The target is the ribonuclease VapC, a member of a family of bacterial toxins that cleave RNA. The site was a mostly helical surface with a hydrophobic patch and several arginines around it.

Target sequence: MTVLIAGTSGLFSLFDADAPEHAACRKAVADASHLVVSPLVLAELDYLLSTRVGPQAAHAALGHVRDRAAVRRYAVPEIEPHLSAALVTMRRYPQIGLTDTMNVVMAAEYHTDAILTLDRRHFRMVRPLTGHTAFRLWPDDCQ

Starting binder, 76 residues: DRERFRRRLRELIRRFFKKIGYPDDDKEINVLIGIARMEDNDEGLKKRLREMFKDKKVDDDTLEKLLKILKFFIKQ

Computed backbone of the complex, before any changes:
């Protein structure tokens, strides 16, 4: 089992029971050793849930992440140590923004090629910074 | 039938939310169900519900009723 890096789209689908990929995202997270959620992804999740659903839903989802991080089922790592690598990576892949770039850096830091995302186009064109040949984009690539 | 029963259970959740002054639209209910499916056990789900309704003064009997409804959706 591998470490899974949380993309915003996959994490949003995890919390929305009406999302088409909801069940697949739940299975992907259950099958991972643990889930890495960058603070940048949390900020995007809060924004999306607050604006598309409501602030109470966002608060409840963030509470879930907090509780899972407290028992180390999730990790919410620091950003600062990775900013230099992120800037280098953004110059290499100018089409991706900081949040997606940080997930690329986090994948290298956690020695994984697995990202939970529905944004397949972006990540199919980006190579892992490690020796992995390509990212595995869960839930699609998990099966 | 299954779809009618599912719609009736969602309506019970909606009525509960409206009664306590919690947002009761379909998107809110969908996220509650999604979060419920992510909790490992009944105690974790009950803790989540208490936190969500902390300011609404919902008693344990009412939380147990909501828990039973949510467990239907957790089981699919």

The binder's second helix lay across the target's L14, F15, V53, A57 and A60, reaching H22 and R26 beside them. Its third helix faced the target's G63, R66 and D67. All structures and effects on binding here were computed, and none was measured. Each mutant was built from the best binder so far, which I call the baseline.

## Mutant 1

With Y22Q+E28Q+M38Y, the binder was predicted to rank far below the baseline. No reliable complex emerged, so there were no new contacts to inspect. Binder Y22 had rested on target Q56, and E28 on target V53. M38 had sat among the target's L14, R26 and H64, where a rigid tyrosine may have been too bulky.

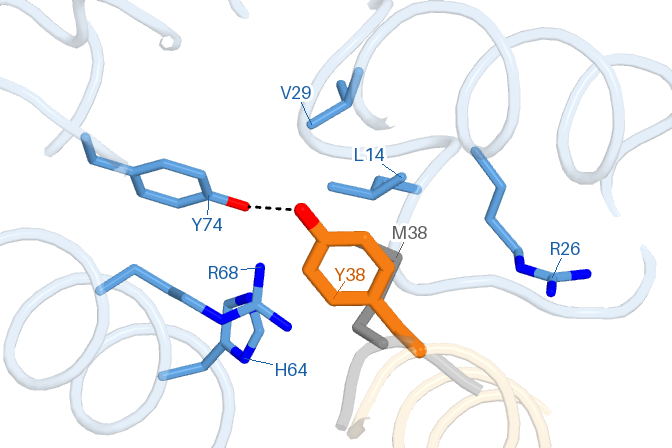
M38Y near target L14, R26, H64 and R68, with the old side chain gray, the new one orange and target residues blue. These views use one predicted model apiece and draw its polar contacts as dashes; the discussion ignores those that don't recur across predictions.

## Mutant 2

Y22T+R37N+R48H came out as strongly affinity-reducing in the prediction. T22 only grazed target Q56, while N37 kept the hydrogen bond to target H22. Binder R48 had hydrogen-bonded to the backbone of target G63 and formed a salt bridge with D67. The shorter, mostly neutral histidine gave up both for packing on target H64 and a hydrogen bond to D67, plausibly a poor trade.

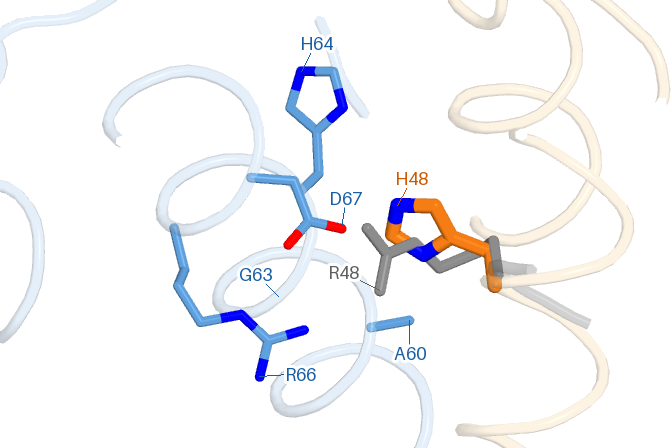
R48H beside target G63, H64, R66 and D67.

## Mutant 3

Computationally, the binder carrying M38Y+E39M+K47F bound far less favorably than the baseline. Again the placement was too uncertain to read. Binder E39 had hardly reached target H64, but phenylalanine could not replace K47's salt bridge to target D67. M38Y was common to both failed placements, which made it a suspect without isolating it.

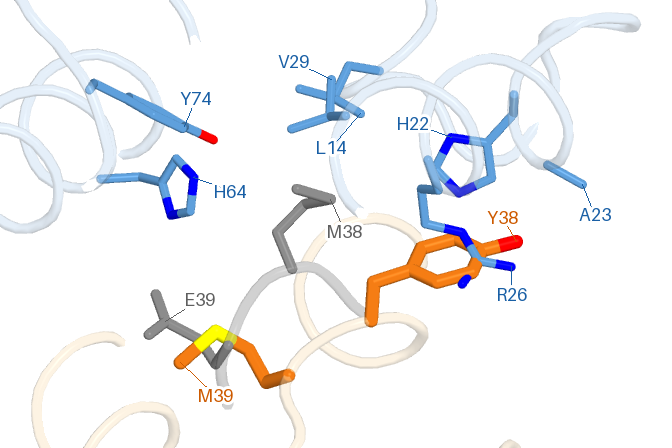
M38Y and E39M laid onto the baseline's pose, near target L14, H22, R26 and H64.

## Mutant 4

E28I+D40N+E51R likely placed the binder below the baseline. I28 packed on target V53 just as the glutamate had. Neutral N40 lost the salt bridges to target R68 and R73, and R51 put a positive charge beside target R66 in place of a salt bridge. Binder K47 also let go of target D67. Poorer charge pairing seemed the likeliest cost.

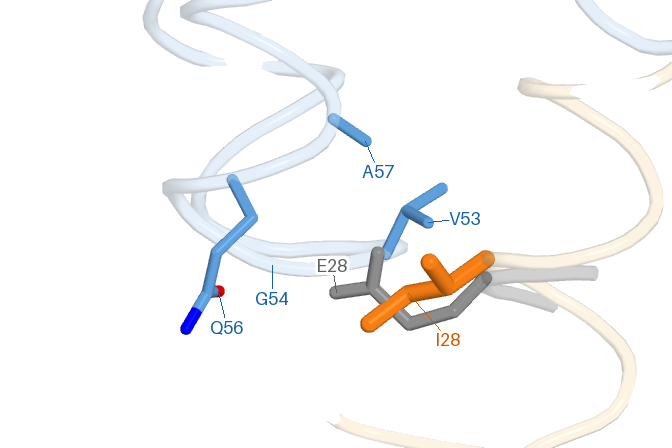
E28I near target V53, G54, Q56 and A57.

## Mutant 5

The prediction marked I35L+M38L+D55S as affinity-enhancing, and this mutant became the baseline. L35 kept target F15 and A60 and exchanged A61 for H64. L38 retained the methionine's contacts, including the backbone hydrogen bond to target R68, and added F15. Position 55 had no lasting contact either way, and binder D40 lost its bridge to target R73. The leucines probably fitted the hydrophobic patch better, though neither was tested alone.

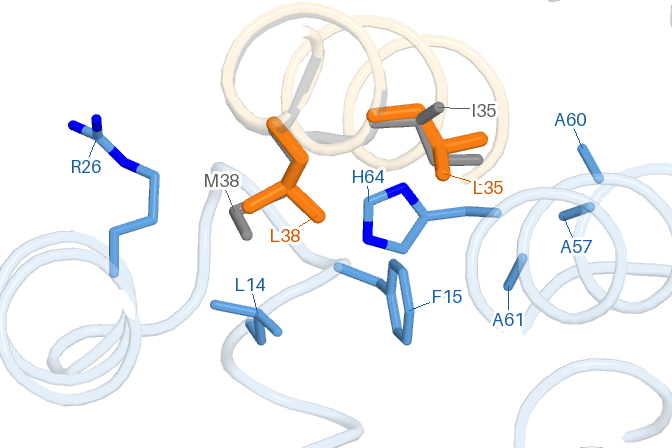
M38L and I35L against target L14, F15, A60 and H64.

## Mutant 6

In the model, I29L+I33V+R48K bound much less favorably than the new baseline. Position 29 stayed off the interface, and V33 still packed on target A17. K48 kept the salt bridge to target D67 but lost arginine's packing on G63 and H64, suggesting that charge was only part of that residue's job. Binder R37 also lost its hydrogen bond to target H22.

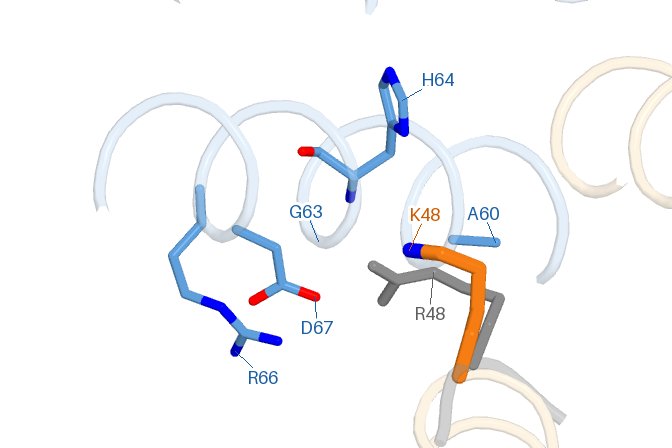
R48K near target G63, H64 and D67.

## Mutant 7

With E28G+E39D+R48K, the binder was expected to rank far below the baseline. G28 had no side chain to lay on target V53, and glycine tends to destabilize helices. D39 stayed peripheral, brushing target R68. This time K48 packed on and hydrogen-bonded to target H64 but missed D67, so lysine again did only part of what arginine had done.

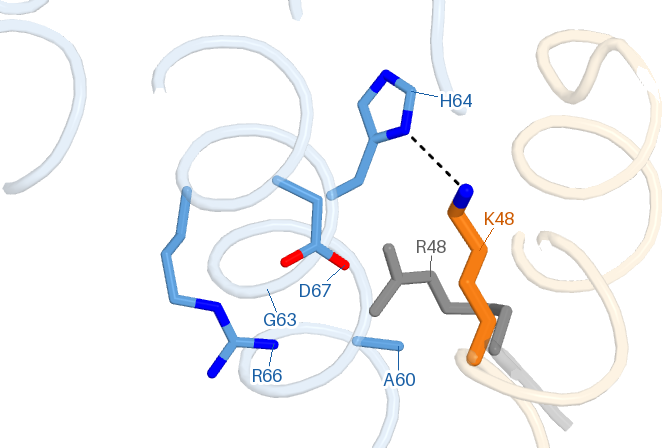
R48K beside target H64, R66 and D67.

## Mutant 8

K27E+G34L+L35M was predicted to be strongly affinity-reducing. The binder had no trustworthy placement. K27 had donated a hydrogen bond to the backbone of target R52, which a glutamate side chain could not readily do. L35 had packed on target F15, A60 and H64. Binder G34 had lain close to the target's L14, F15, A17 and H22, perhaps leaving no room for leucine.

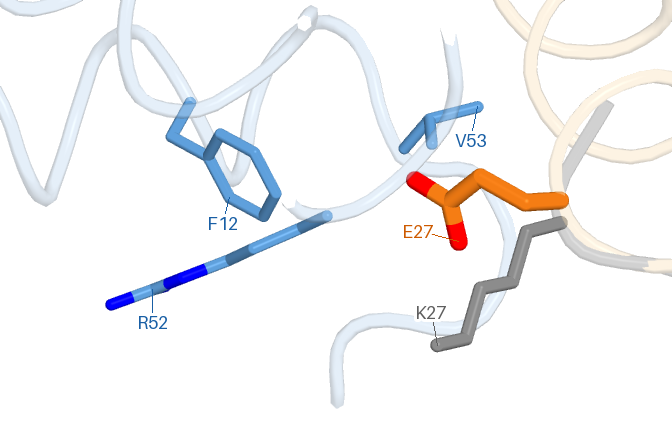
K27E laid onto the baseline's pose, near target F12, R52 and V53.

## Mutant 9

The binder carrying N30F+D40W+R48Y was computed to bind far less favorably than the baseline. F30 kept the backbone-to-backbone hydrogen bond with target A17 and added packing there. However, W40 lost the salt bridge to target R68, and Y48 lost the one to D67, barely reaching A60. Binder E51 also parted from target R66. The aromatic rings apparently could not make up for the lost ion pairs.

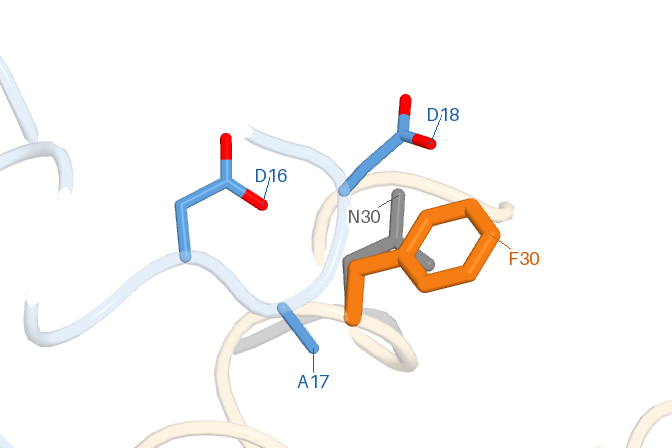
N30F beside target D16, A17 and D18.

## Mutant 10

G34W+L35I+M52L likely put the binder far below the baseline. No dependable complex was found. I35 merely restored the starting residue, and L52 replaced a methionine that had packed on target A60. Tryptophan at the close approach of binder G34 was the most obvious steric problem, consistent with the earlier G34L mutant, although both carried other mutations.

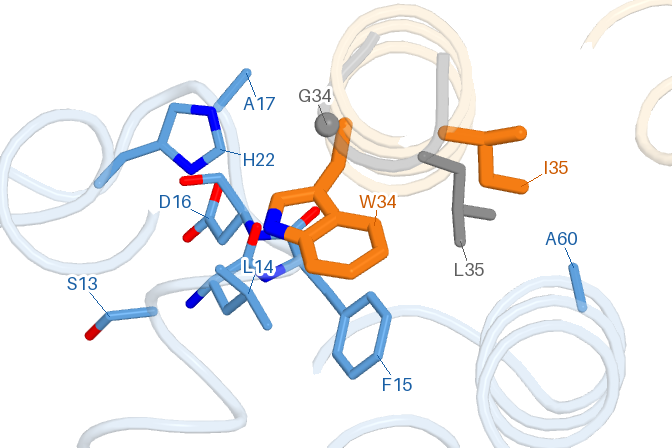
G34W and L35I laid onto the baseline's pose, near target L14, F15, A17 and H22.

## Mutant 11

The predicted effect of L35M+R48K+E51D was reduced affinity. M35 kept target F15 and A60 but swapped H64 for A61. K48 held only a hydrogen bond to target H64. The shorter D51 lost the salt bridge to target R66 while remaining near the like-charged D67. The binder's third helix thus had weaker charge pairing, which may explain the drop.

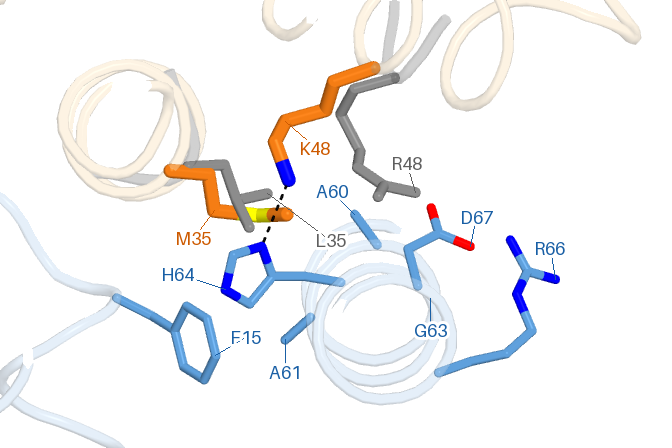
L35M and R48K near target F15, A60, A61, H64 and D67.

## Mutant 12

Computationally, E28D+L38I+R48Q bound less favorably than the baseline. D28 only skimmed target V53 and A57, whereas I38 kept all of leucine's partners. Q48 packed on target G63 and H64 and hydrogen-bonded to D67 and the H64 backbone, but being neutral it could not form a salt bridge. Binder L35 also lost target A60, and E51 lost R66, so the cost may have been spread around.

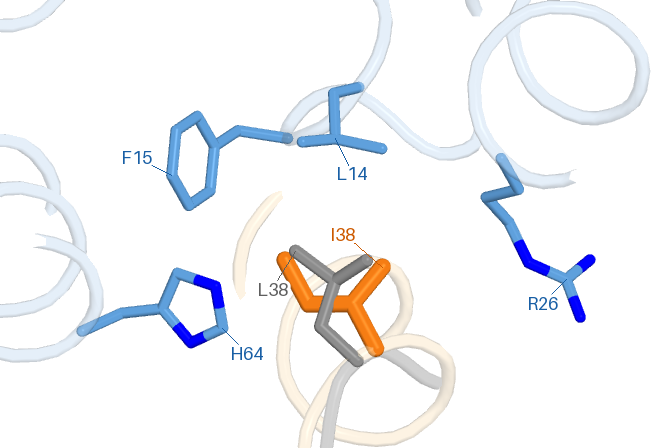
L38I among target L14, F15, R26 and H64.

## Mutant 13

With L35M+R48H+Q76A, the binder was predicted to fall below the baseline. M35 kept leucine's partners and added target A61, and the terminal Q76 had only a faint contact with target R26 to lose. H48 gave up target G63, H64 and D67 and merely brushed A60. That was the clearest loss, though binder R37 also slipped from target H22.

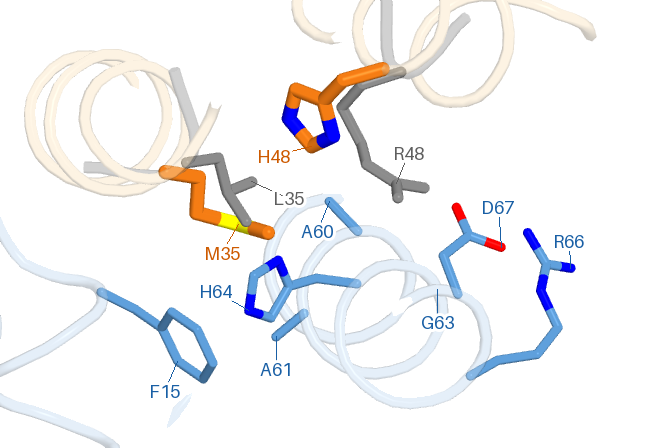
L35M and R48H near target F15, A60, H64 and D67.

## Mutant 14

E28D+R48M+E51Y registered as affinity-reducing in the model. D28 again made only glancing contacts around target V53. M48 had no persistent contact, so a long side chain alone seemed no substitute for arginine. Y51 traded the salt bridge with target R66 for packing on H59. As in several earlier mutants, binder R37 lost its hydrogen bond to target H22.

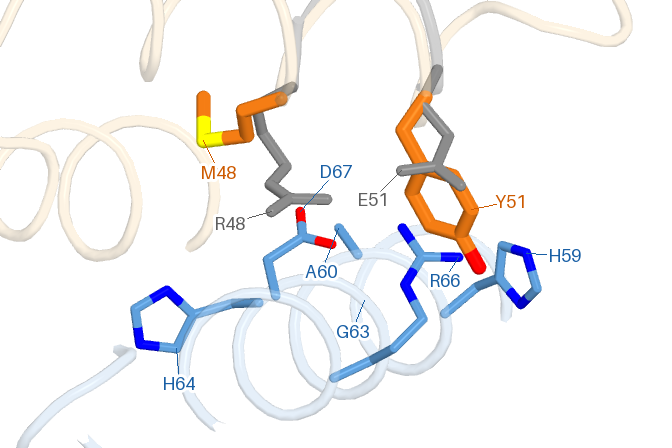
E51Y and R48M near target H59, G63, R66 and D67.

## Mutant 15

The modelled binding of L35A+R37T+L38F was far less favorable than the baseline's. The complex could not be placed with confidence. Alanine removed most of the side chain that had packed on target F15, A60 and H64, and threonine was probably too short for R37's reach to target H22. F38 repeated the pattern seen with tyrosine, hinting that this spot disliked aromatic rings.

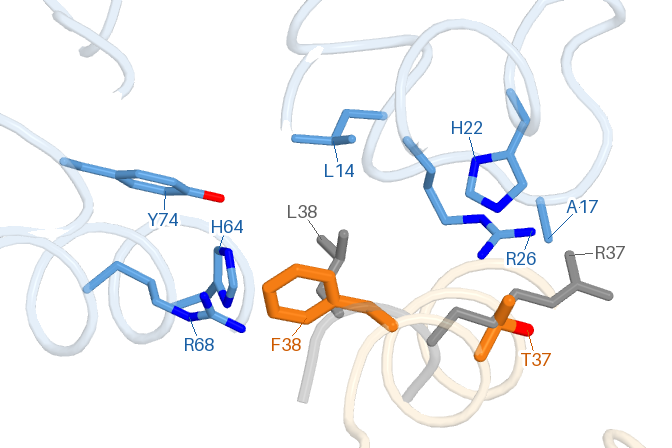
L38F and R37T laid onto the baseline's pose, near target L14, H22, R26 and H64.

## Mutant 16

With E28M+R37E+E51T, the binder likely ranked above the baseline, and it took over that role. E37 kept the hydrogen bond to target H22 and turned a like-charge encounter with R26 into a salt bridge. M28 extended the packing from target V53 to A57. T51 gave up target R66, but it packed on H59 and A60 and removed a negative charge near D67.

Elsewhere, binder E39 gained a hydrogen bond to target H64, while Y22 left target Q56 and K27 lost its hydrogen bond to target R52. The charge reversal was an appealing explanation, but all three mutations arrived together.

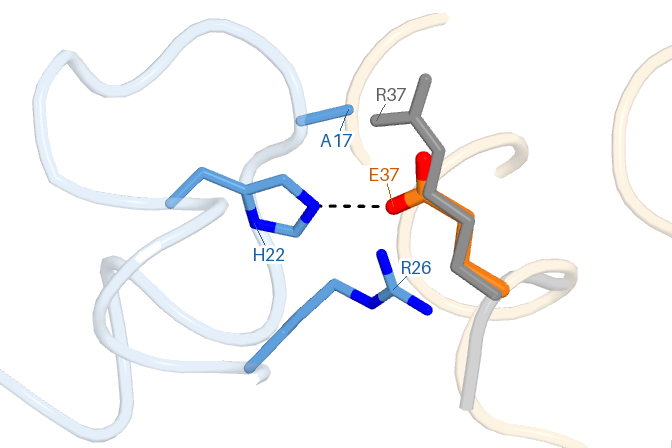
R37E beside target A17, H22 and R26.

## Mutant 17

D1S+I33V+G44Q was computed to reduce affinity sharply. Position 1 remained off the interface, V33 still packed on target A17, and Q44 just reached target D67. These small changes explained little. Nearby, binder K47 lost its bridge to target D67, and L35 and R48 both lost target H64, so the added side chain at 44 may have nudged the helices. I33V had also appeared in another large drop.

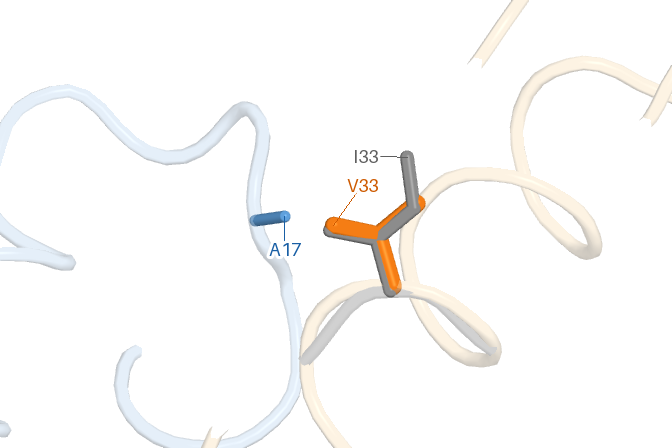
I33V next to target A17.

## What the target wants from a binder

The best design was mutant 16, carrying E28M+I35L+R37E+M38L+E51T+D55S relative to the start. It was predicted to bind far better than the starting binder, with a confidently modelled interface.

Final sequence: DRERFRRRLRELIRRFFKKIGYPDDDKMINVLIGLAELEDNDEGLKKRLRTMFKSKKVDDDTLEKLLKILKFFIKQ

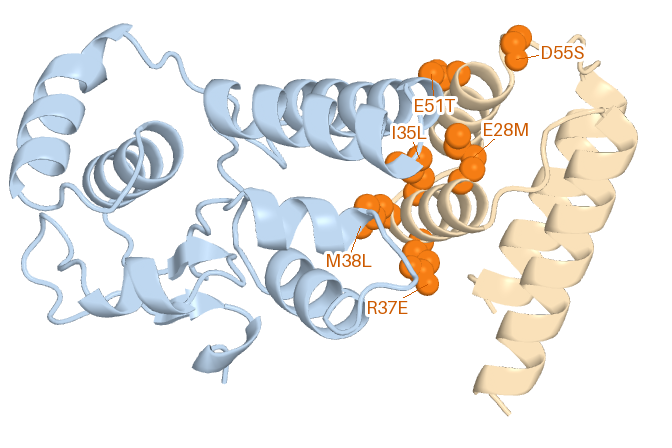
The final complex, with the target pale blue, the binder pale orange and side chains that differ from the start as orange spheres.

The predictions favored a nonaromatic hydrophobic center. Leucines at binder positions 35 and 38 covered the target's L14, F15, A60 and H64, while M28 and V31 covered target V53 and A57. Binder I33 and the backbone of N30 held target A17, and T51 and M52 met target A60.

Around that center, they favored complementary charges: binder E37 for target R26 and H22, D40 for target R68, and K47 and R48 for target D67. Arginine at 48 combined packing with a salt bridge, and every mutant that replaced it ranked lower.

The changes to avoid, as far as the predictions went, were bulk at binder G34, aromatic rings at 38, shortening I33, and removing the charge at 40 or 48. Every mutant combined several mutations, so these preferences remained inferences about single positions.